User: A lysine on one strand of my target, the C-terminal domain-containing capsular polysaccharide assembling protein CapF, meets both CDR1 and CDR2 of a nanobody binder.

The target: MIKLIDRYFIHRDERGLLEGLINFGEWKEFNMITSFSGAIRGNHYHKDTEEIFIILDGEIKVITQRIENDKRVGEPNEKVVKSGDVFTIKPLINHTFYILQDSRWINCLSKKIIANNPDIHRVE

The starting nanobody: QVQLQESGGGLVQAGGSLRLSCAASGSISKHDTMTWYRQAPGKQREWVATMVDESRKLYASSVEGRFTLSRDNAKNTVYLQMNSLKPEDTAVYYCNLKRGSSSYWGQGTQVTVSS

Predicted structure:
């Protein structure tokens, strides 16, 4: 239920490497997250907000599960993501990050999280 | 590299209980994901329950409230306690261990629930 995104551009020469990560969509909020091994982040879903995740360092077990009528439905999906991986999570997908090694990533949100009415929901 | 062995299956009357065991040949890490699946004759394999880490448990709606996951780290074993069994629970039950990119399967244990 995460969707891995390929580089849309790669250029390597004697100076190093240039990689194009994201060239689509509209993204309103970017955050840098650092998490230590053993931490658990998320365990929530969004009703309207799509997210992109850019893994800078580390290794994370991502557990996703579809939401219908505010309930978890179907088999959870598991994907281990590593440094360099870029992926999306669509609305109505519950997602939880289990940090396997000290990790650092950027998330990019299609809508701002508004403090008095955040698009962040949890299944009871 | 990791070997899994299921046990505890058998024949039981509807309404009865069984406890399945999935024993691993080595230590089970807190980061390992342990999953039970089942497959009835002529049907696709069906997800039953997942222990995402040593404390987080997810259940298929068809078994929630009746089946319970637990583990015993000293014995490297995960359990599926199955209560209020129904004929529809009749299947071969398989356990799976995911560790990073690796996935390991047991051979399965038959559960038969008579009406």
């Amino acid at each position: 239920m995460i969707k891995l995104i390929d580089r849309y551009f790669i250029h390597r020469d004697e100076r190093g490497l240039l990689e194009g990560l994201i060239n689509f969509g509209e993204w309103k909020e970017f955050n840098m997250i650092t998490s230590f091994s053993g931490a658990i982040r998320g365990n929530h879903y969004h009703k309207d907000t799509e997210e992109i995740f850019i893994i800078l360092d580390g290794e994370i077990k991502v557990i996703t599960q579809r939401i219908e009528n505010d309930k978890r439905v179907g088999e959870p999906n598991e994907k281990v993501v590593k440094s360099g991986d870029v992926f999306t999570i669509k609305p109505l997908i519950n997602h939880t990050f289990y940090i396997l090694q000290d990790s650092r990533w950027i998330n990019c949100l299609s809508k701002k999280i508004i403090a008095n009415n955040p698009d962040i929901h949890r299944v009871e | 590299q990791v070997q899994l062995q299921e046990s505890g299956g058998g024949l039981v009357q509807a309404g009865g209980s069984l406890r399945l065991s999935c024993a691993a040949s080595g230590s089970i890490s807190k980061h390992d994901t342990m999953t039970w699946y089942r497959q009835a004759p002529g049907k696709q394999r069906e997800w039953v329950a997942t222990m995402v880490d040593e404390s987080r448990k997810l259940y298929a709606s068809s078994v929630e409230g009746r089946f319970t996951l637990s583990r015993d780290n000293a014995k490297n074993t995960v359990y599926l306690q199955m209560n209020s069994l129904k004929p529809e629970d009749t299947a071969v039950y398989y356990c799976n261990l995911k560790r990073g990119s690796s996935s390991y399967w047991g051979q399965g244990t038959q559960v038969t629930v008579s009406s």

How do replacements affect this interface?

Model: All structures and binding changes here are computed, not measured. Numbering runs sequentially along each chain, and that lysine is Lys61. Each step modifies the baseline, the best design so far.

User: Take valine 52 to glutamate in CDR2 and glycine 100 to aspartate in CDR3. Val52 packs against target Ile63 and Tyr98, its backbone hydrogen-bonding to Lys61; Gly100 grazes target Val80.

Model: A large predicted loss, with no reliable pose. Added negative charge may suit this partly hydrophobic surface poorly.

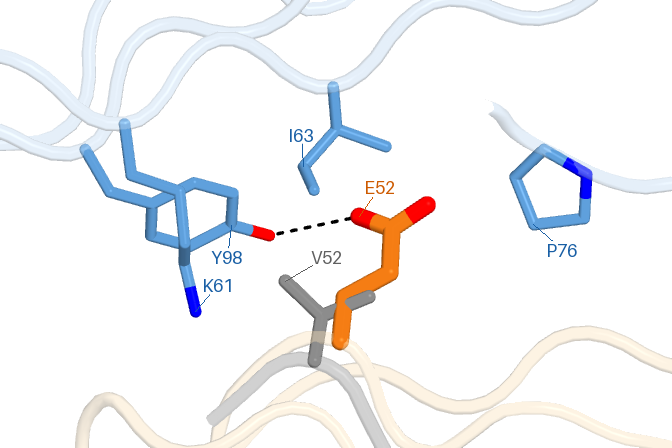
Valine 52 to glutamate near target Lys61, Ile63 and Tyr98, with old side chains gray, new ones orange and target residues blue. Dashes in these pictures mark polar contacts in a single prediction; the text counts only contacts that most of the models share.

User: With the same contacts, what about valine 52 to isoleucine and glycine 100 to phenylalanine?

Model: This is predicted to bind more weakly. Its placement is uncertain, so contacts offer no explanation.

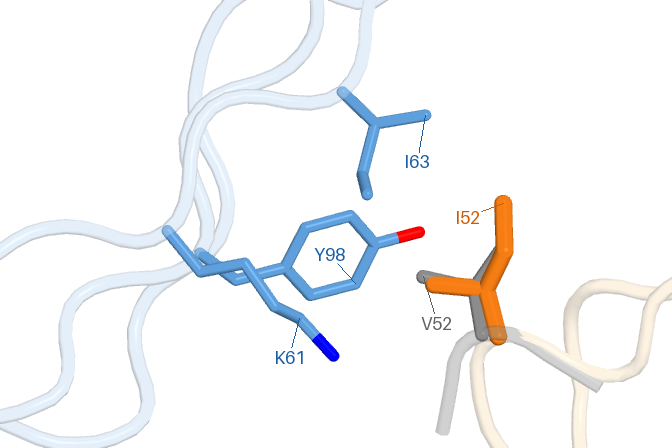
Valine 52 to isoleucine near target Ile63 and Tyr98.

User: And lysine 98 to leucine with glycine 100 to alanine? These CDR3 residues brush target Glu78 and Val80, respectively.

Model: They are expected to reduce affinity sharply, leaving no dependable pose. Charge attraction or loop flexibility may be lost.

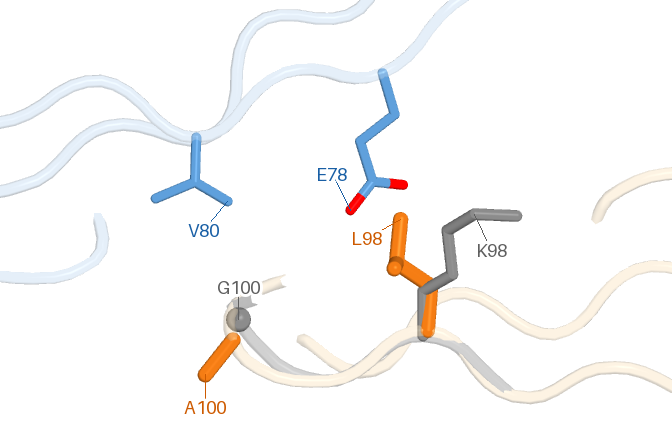
Lysine 98 to leucine and glycine 100 to alanine, overlaid on the baseline pose near target Glu78 and Val80.

User: Thr33 in CDR1 hydrogen-bonds to target Lys61 and Glu78. What does threonine 33 to arginine do?

Model: It brings a large predicted loss and an unresolved pose. Arginine probably cannot imitate a small hydroxyl bridging opposite charges.

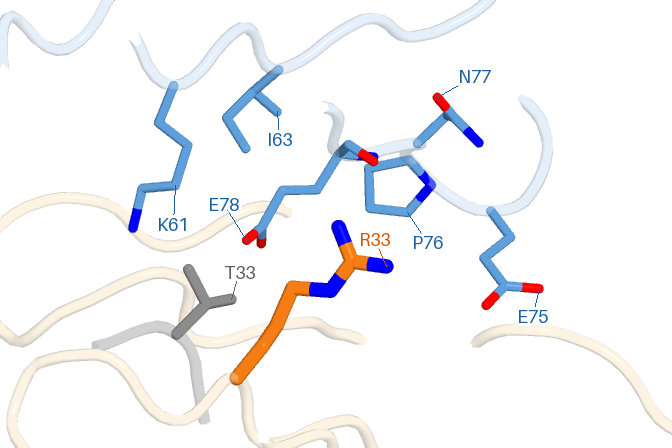
Threonine 33 to arginine near target Lys61 and Glu78.

User: Consider leucine 58 to arginine with glycine 100 to isoleucine. Leu58, in CDR2, rests on target Arg72 and Pro76; Gly100 skims Val80.

Model: The pair is predicted to bind far more weakly, with no trustworthy placement. Repulsion from Arg72 could contribute.

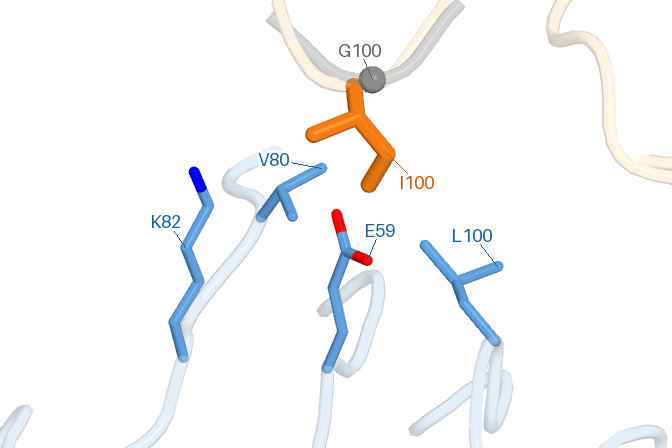
Glycine 100 to isoleucine, overlaid on the baseline pose near target Val80.

User: Suppose we change threonine 33 to alanine, at the contact with target Lys61 and Glu78?

Model: The predicted loss is large, and the pose unclear. Since smaller and larger residues both suffer, the hydroxyl likely matters.

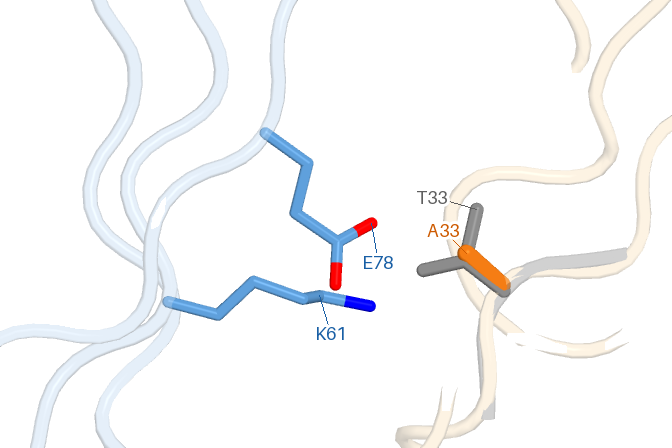
Threonine 33 to alanine, overlaid on the baseline pose near target Lys61 and Glu78.

User: What about threonine 33 to phenylalanine with lysine 98 to arginine? Both originals touch target Glu78, and Thr33 also Lys61.

Model: Expect greatly reduced affinity, without a settled pose. Losing the hydroxyl could suffice, so Arg98 cannot be judged.

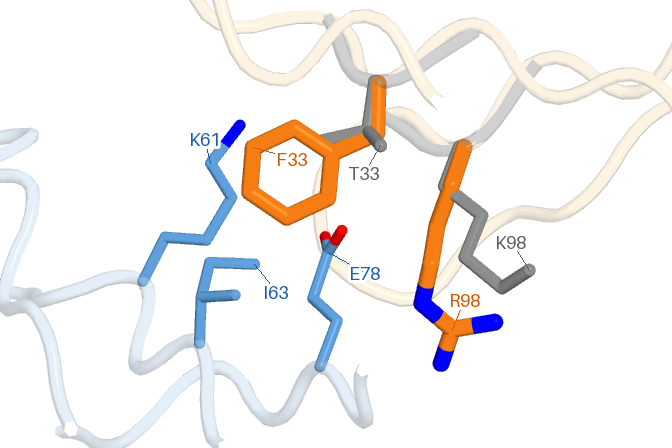
Threonine 33 to phenylalanine and lysine 98 to arginine, overlaid on the baseline pose near target Lys61 and Glu78.

User: In CDR2, Thr50 and Leu58 share target Pro76, and Leu58 reaches Arg72. How do threonine 50 to phenylalanine and leucine 58 to tyrosine fare?

Model: They give a large predicted loss and no credible pose. Two rings together might crowd the proline.

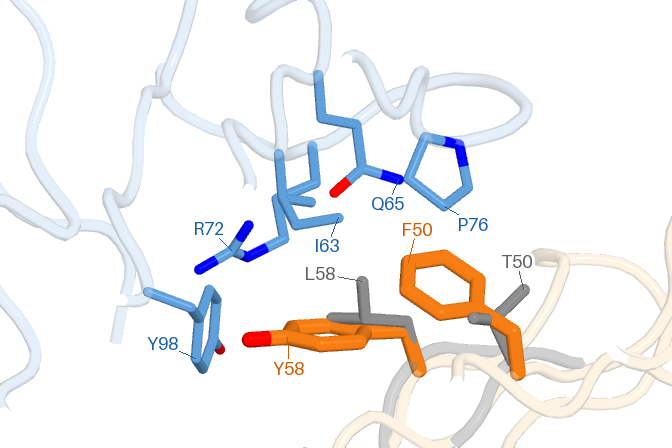
Threonine 50 to phenylalanine and leucine 58 to tyrosine, overlaid on the baseline pose near target Arg72 and Pro76.

User: And threonine 33 to valine with threonine 50 to valine, facing target Lys61 and Glu78, and Pro76, respectively?

Model: Much weaker binding is predicted, with placement uncertain. Valine keeps threonine's shape without its hydroxyl, again suggesting a polar requirement, though neither replacement is isolated.

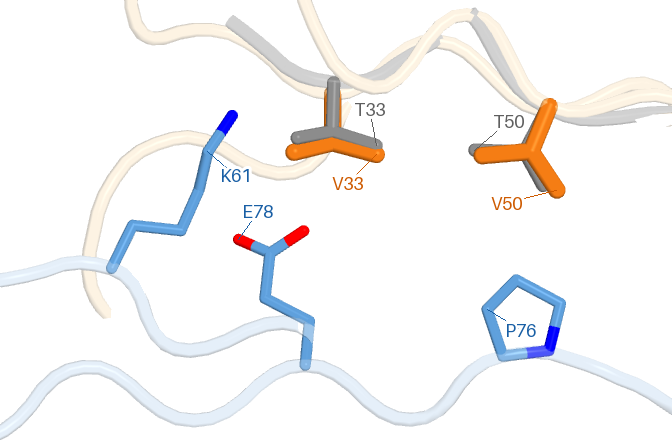
Threonines 33 and 50 to valine, overlaid on the baseline pose near target Lys61, Pro76 and Glu78.

User: Take arginine 56 to isoleucine in CDR2 and serine 101 to aspartate in CDR3. Arg56 grazes target Tyr98; Ser101 has no lasting contact.

Model: A predicted gain, making this the baseline. Ile56 lightly touches target Asn43, Thr96 and Tyr98, while Asp101 has no steady partner. A compact hydrophobe may suit that patch, but either replacement could be responsible.

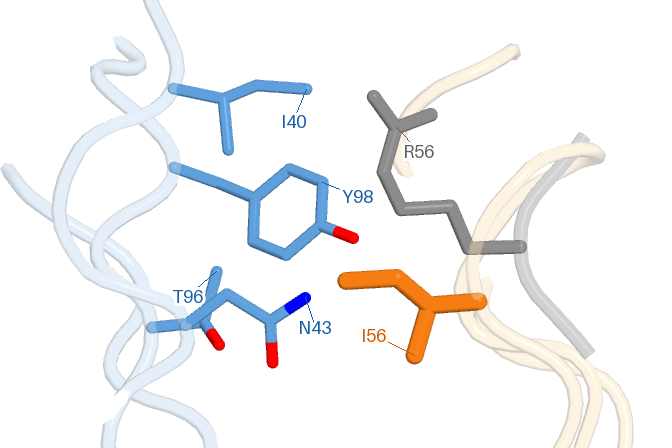
Arginine 56 to isoleucine near target Asn43, Thr96 and Tyr98.

User: What about valine 52 to glycine with leucine 58 to phenylalanine? Val52 lies against target Ile63 and Tyr98, Leu58 against Arg72 and Pro76.

Model: Predicted binding is essentially unchanged, so the baseline stays. Phe58 adds target Ile63 and Gln65, perhaps offsetting glycine's scant contact. Binder Lys30 gains a backbone hydrogen bond to Lys61 as His31 loses its own, and binder Asp53 loses its bond to Tyr98.

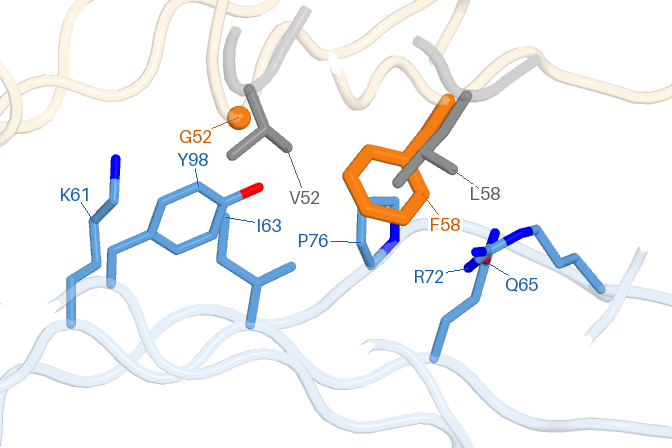
Valine 52 to glycine and leucine 58 to phenylalanine near target Ile63, Gln65 and Pro76.

User: In CDR1, consider histidine 31 to isoleucine with threonine 33 to aspartate. His31 packs on target Leu100 and bonds through its backbone to Lys61; Thr33 bridges Lys61 and Glu78.

Model: These are expected to reduce affinity greatly, leaving the pose undefined. Aspartate may repel Glu78.

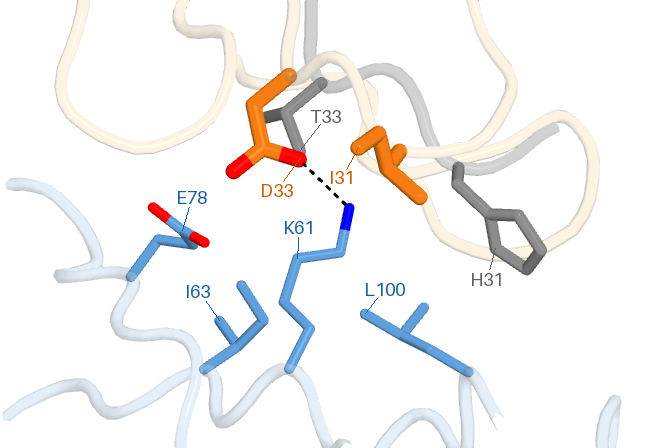
Histidine 31 to isoleucine and threonine 33 to aspartate near target Lys61, Glu78 and Leu100.

User: And isoleucine 56 to lysine with lysine 98 to asparagine? Ile56 brushes target Asn43, Thr96 and Tyr98; Lys98 now packs against Glu78.

Model: Another large predicted loss without a reliable pose. Charge returns to position 56 and disappears beside Glu78; either could hurt.

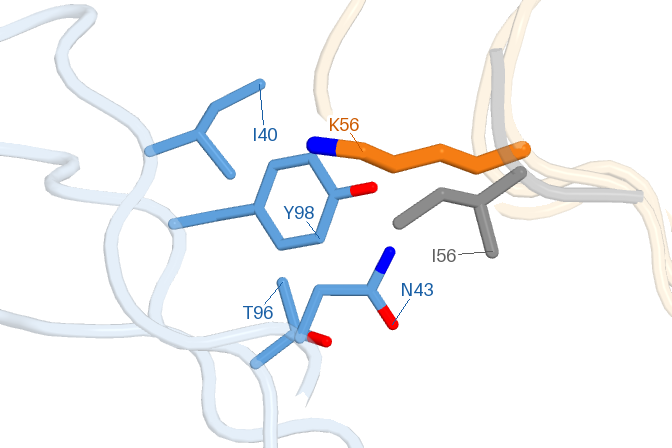
Isoleucine 56 to lysine, overlaid on the baseline pose near target Thr96 and Tyr98.

User: How about valine 52 to isoleucine with leucine 58 to aspartate? The originals cover target Ile63 and Tyr98, and Arg72 and Pro76.

Model: The design is predicted to bind far more weakly, its position unresolved. Aspartate may pack poorly on proline, though Ile52 also accompanies an earlier loss.

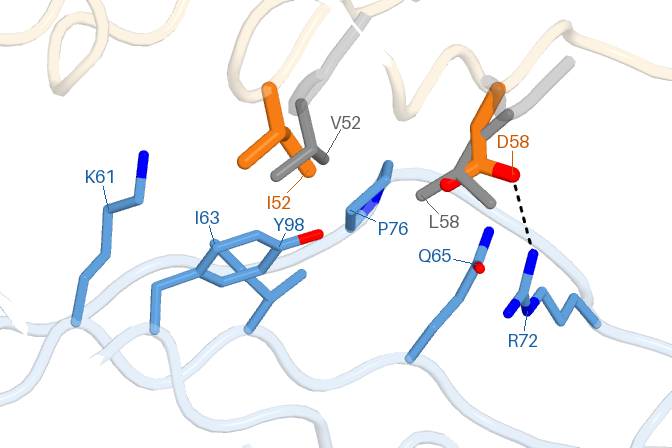
Valine 52 to isoleucine and leucine 58 to aspartate near target Ile63, Arg72 and Pro76.

User: At those same contacts, what about valine 52 to glutamine and leucine 58 to tyrosine?

Model: The predicted loss is large, with no firm pose. Added polarity is a possible cause, since Phe58 is tolerated alongside Gly52.

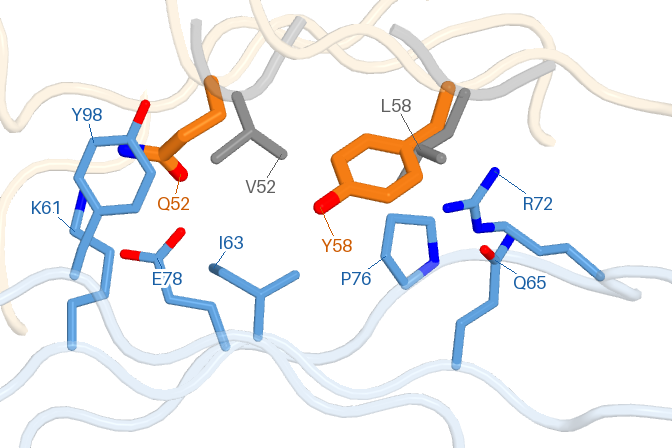
Valine 52 to glutamine and leucine 58 to tyrosine near target Ile63 and Pro76.

User: Asp53 in CDR2 hydrogen-bonds to and packs against target Tyr98. What does aspartate 53 to serine do?

Model: It is expected to enhance affinity and joins the baseline. Ser53 keeps only the packing, and Val52 leaves Tyr98. Binder Lys30 now lies against Tyr98 and hydrogen-bonds to target Ser37 and the Leu100 backbone. Removing the neighboring negative charge may free that lysine.

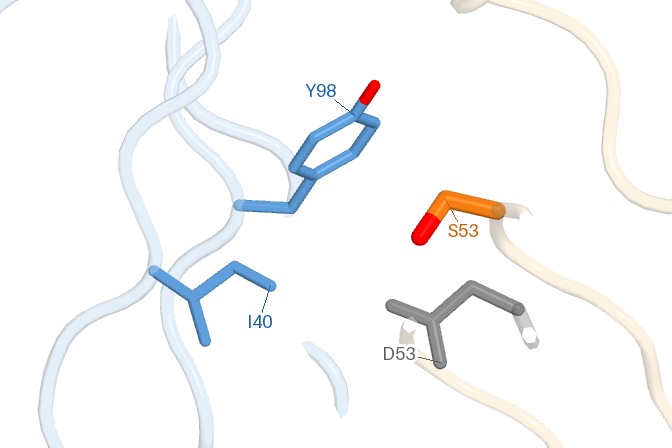
Aspartate 53 to serine near target Ile40 and Tyr98.

User: And threonine 33 to valine with leucine 58 to histidine? Thr33 still bridges target Lys61 and Glu78; Leu58 rests on Pro76.

Model: A large predicted loss follows, with placement uncertain. The missing hydroxyl could again explain it.

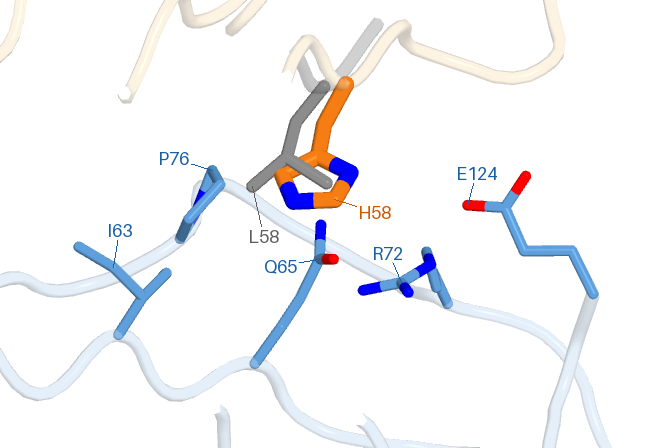
Leucine 58 to histidine near target Arg72 and Pro76.

User: Consider histidine 31 to tyrosine with valine 52 to tyrosine. His31 meets target Lys61 and Leu100; Val52 now packs against Lys61 and Ile63.

Model: This is predicted to bind more tightly and becomes the baseline. Tyr31 keeps both contacts and adds a hydrogen bond to target Gln101. Tyr52 spans Ile63, Pro76 and Glu78, while binder Ile56 gains Ile63. Both rings plausibly help through greater reach.

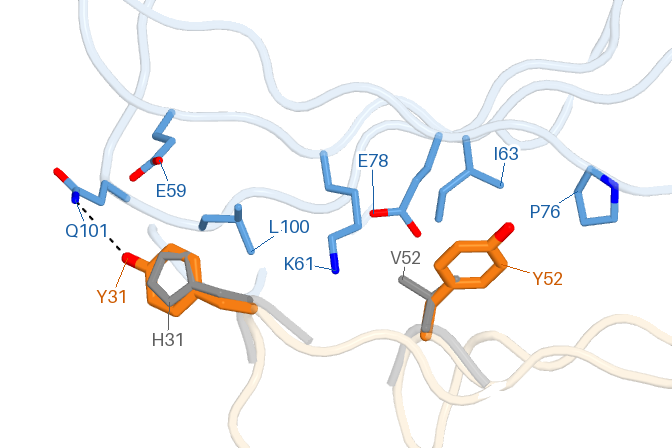
Histidine 31 and valine 52 to tyrosine near target Ile63, Pro76 and Gln101.

User: What about tyrosine 31 to isoleucine with isoleucine 56 to glutamate? Tyr31 contacts target Lys61, Leu100 and Gln101; Ile56 covers Ile40, Ile63 and Tyr98.

Model: Affinity is expected to fall steeply. Glu56 forms a salt bridge with target Arg72 and hydrogen-bonds to Tyr98, but the hydrophobic packing goes. Ile31 lacks the Gln101 bond, and binder Lys30 loses Ser37, Lys61 and Tyr98. The new polar contacts apparently cannot compensate.

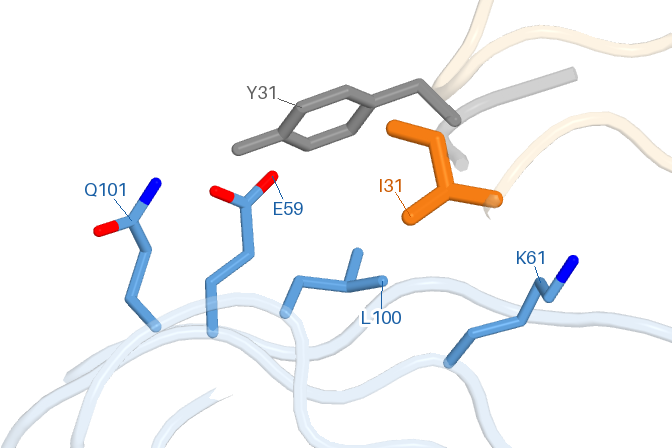
Tyrosine 31 to isoleucine near target Leu100 and Gln101.

User: Which design is best overall, and what does this target want?

Model: The baseline carrying Tyr31, Tyr52, Ser53, Ile56 and Asp101 is predicted to bind far more tightly than the start, with a confidently modelled interface.

Its sequence: QVQLQESGGGLVQAGGSLRLSCAASGSISKYDTMTWYRQAPGKQREWVATMYSESIKLYASSVEGRFTLSRDNAKNTVYLQMNSLKPEDTAVYYCNLKRGDSSYWGQGTQVTVSS

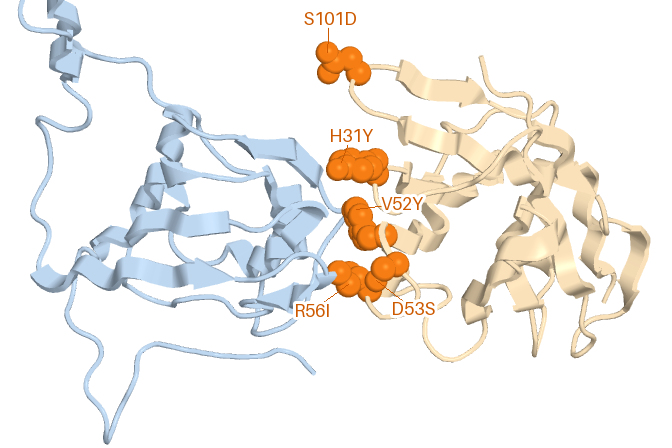
The final complex, target pale blue and binder pale orange, with changed side chains as orange spheres.

The predictions favor keeping binder Thr33, whose small hydroxyl bridges target Lys61 and Glu78. They favor tyrosines at 31, reaching Gln101, and 52, covering Ile63 and Pro76, although these appear only together. Position 53 prefers small, neutral serine, apparently helping binder Lys30 engage the target. Hydrophobic side chains suit 56, against Ile40, Ile63 and Tyr98, and 58, against Arg72 and Pro76. Framework Tyr37 and Trp47, never varied, hold the target around Glu75.

Above all, the predictions argue against replacing Thr33. On evidence from paired replacements, they also discourage charge at 52, 56 or 58, and altering binder Thr50, Lys98 or Gly100.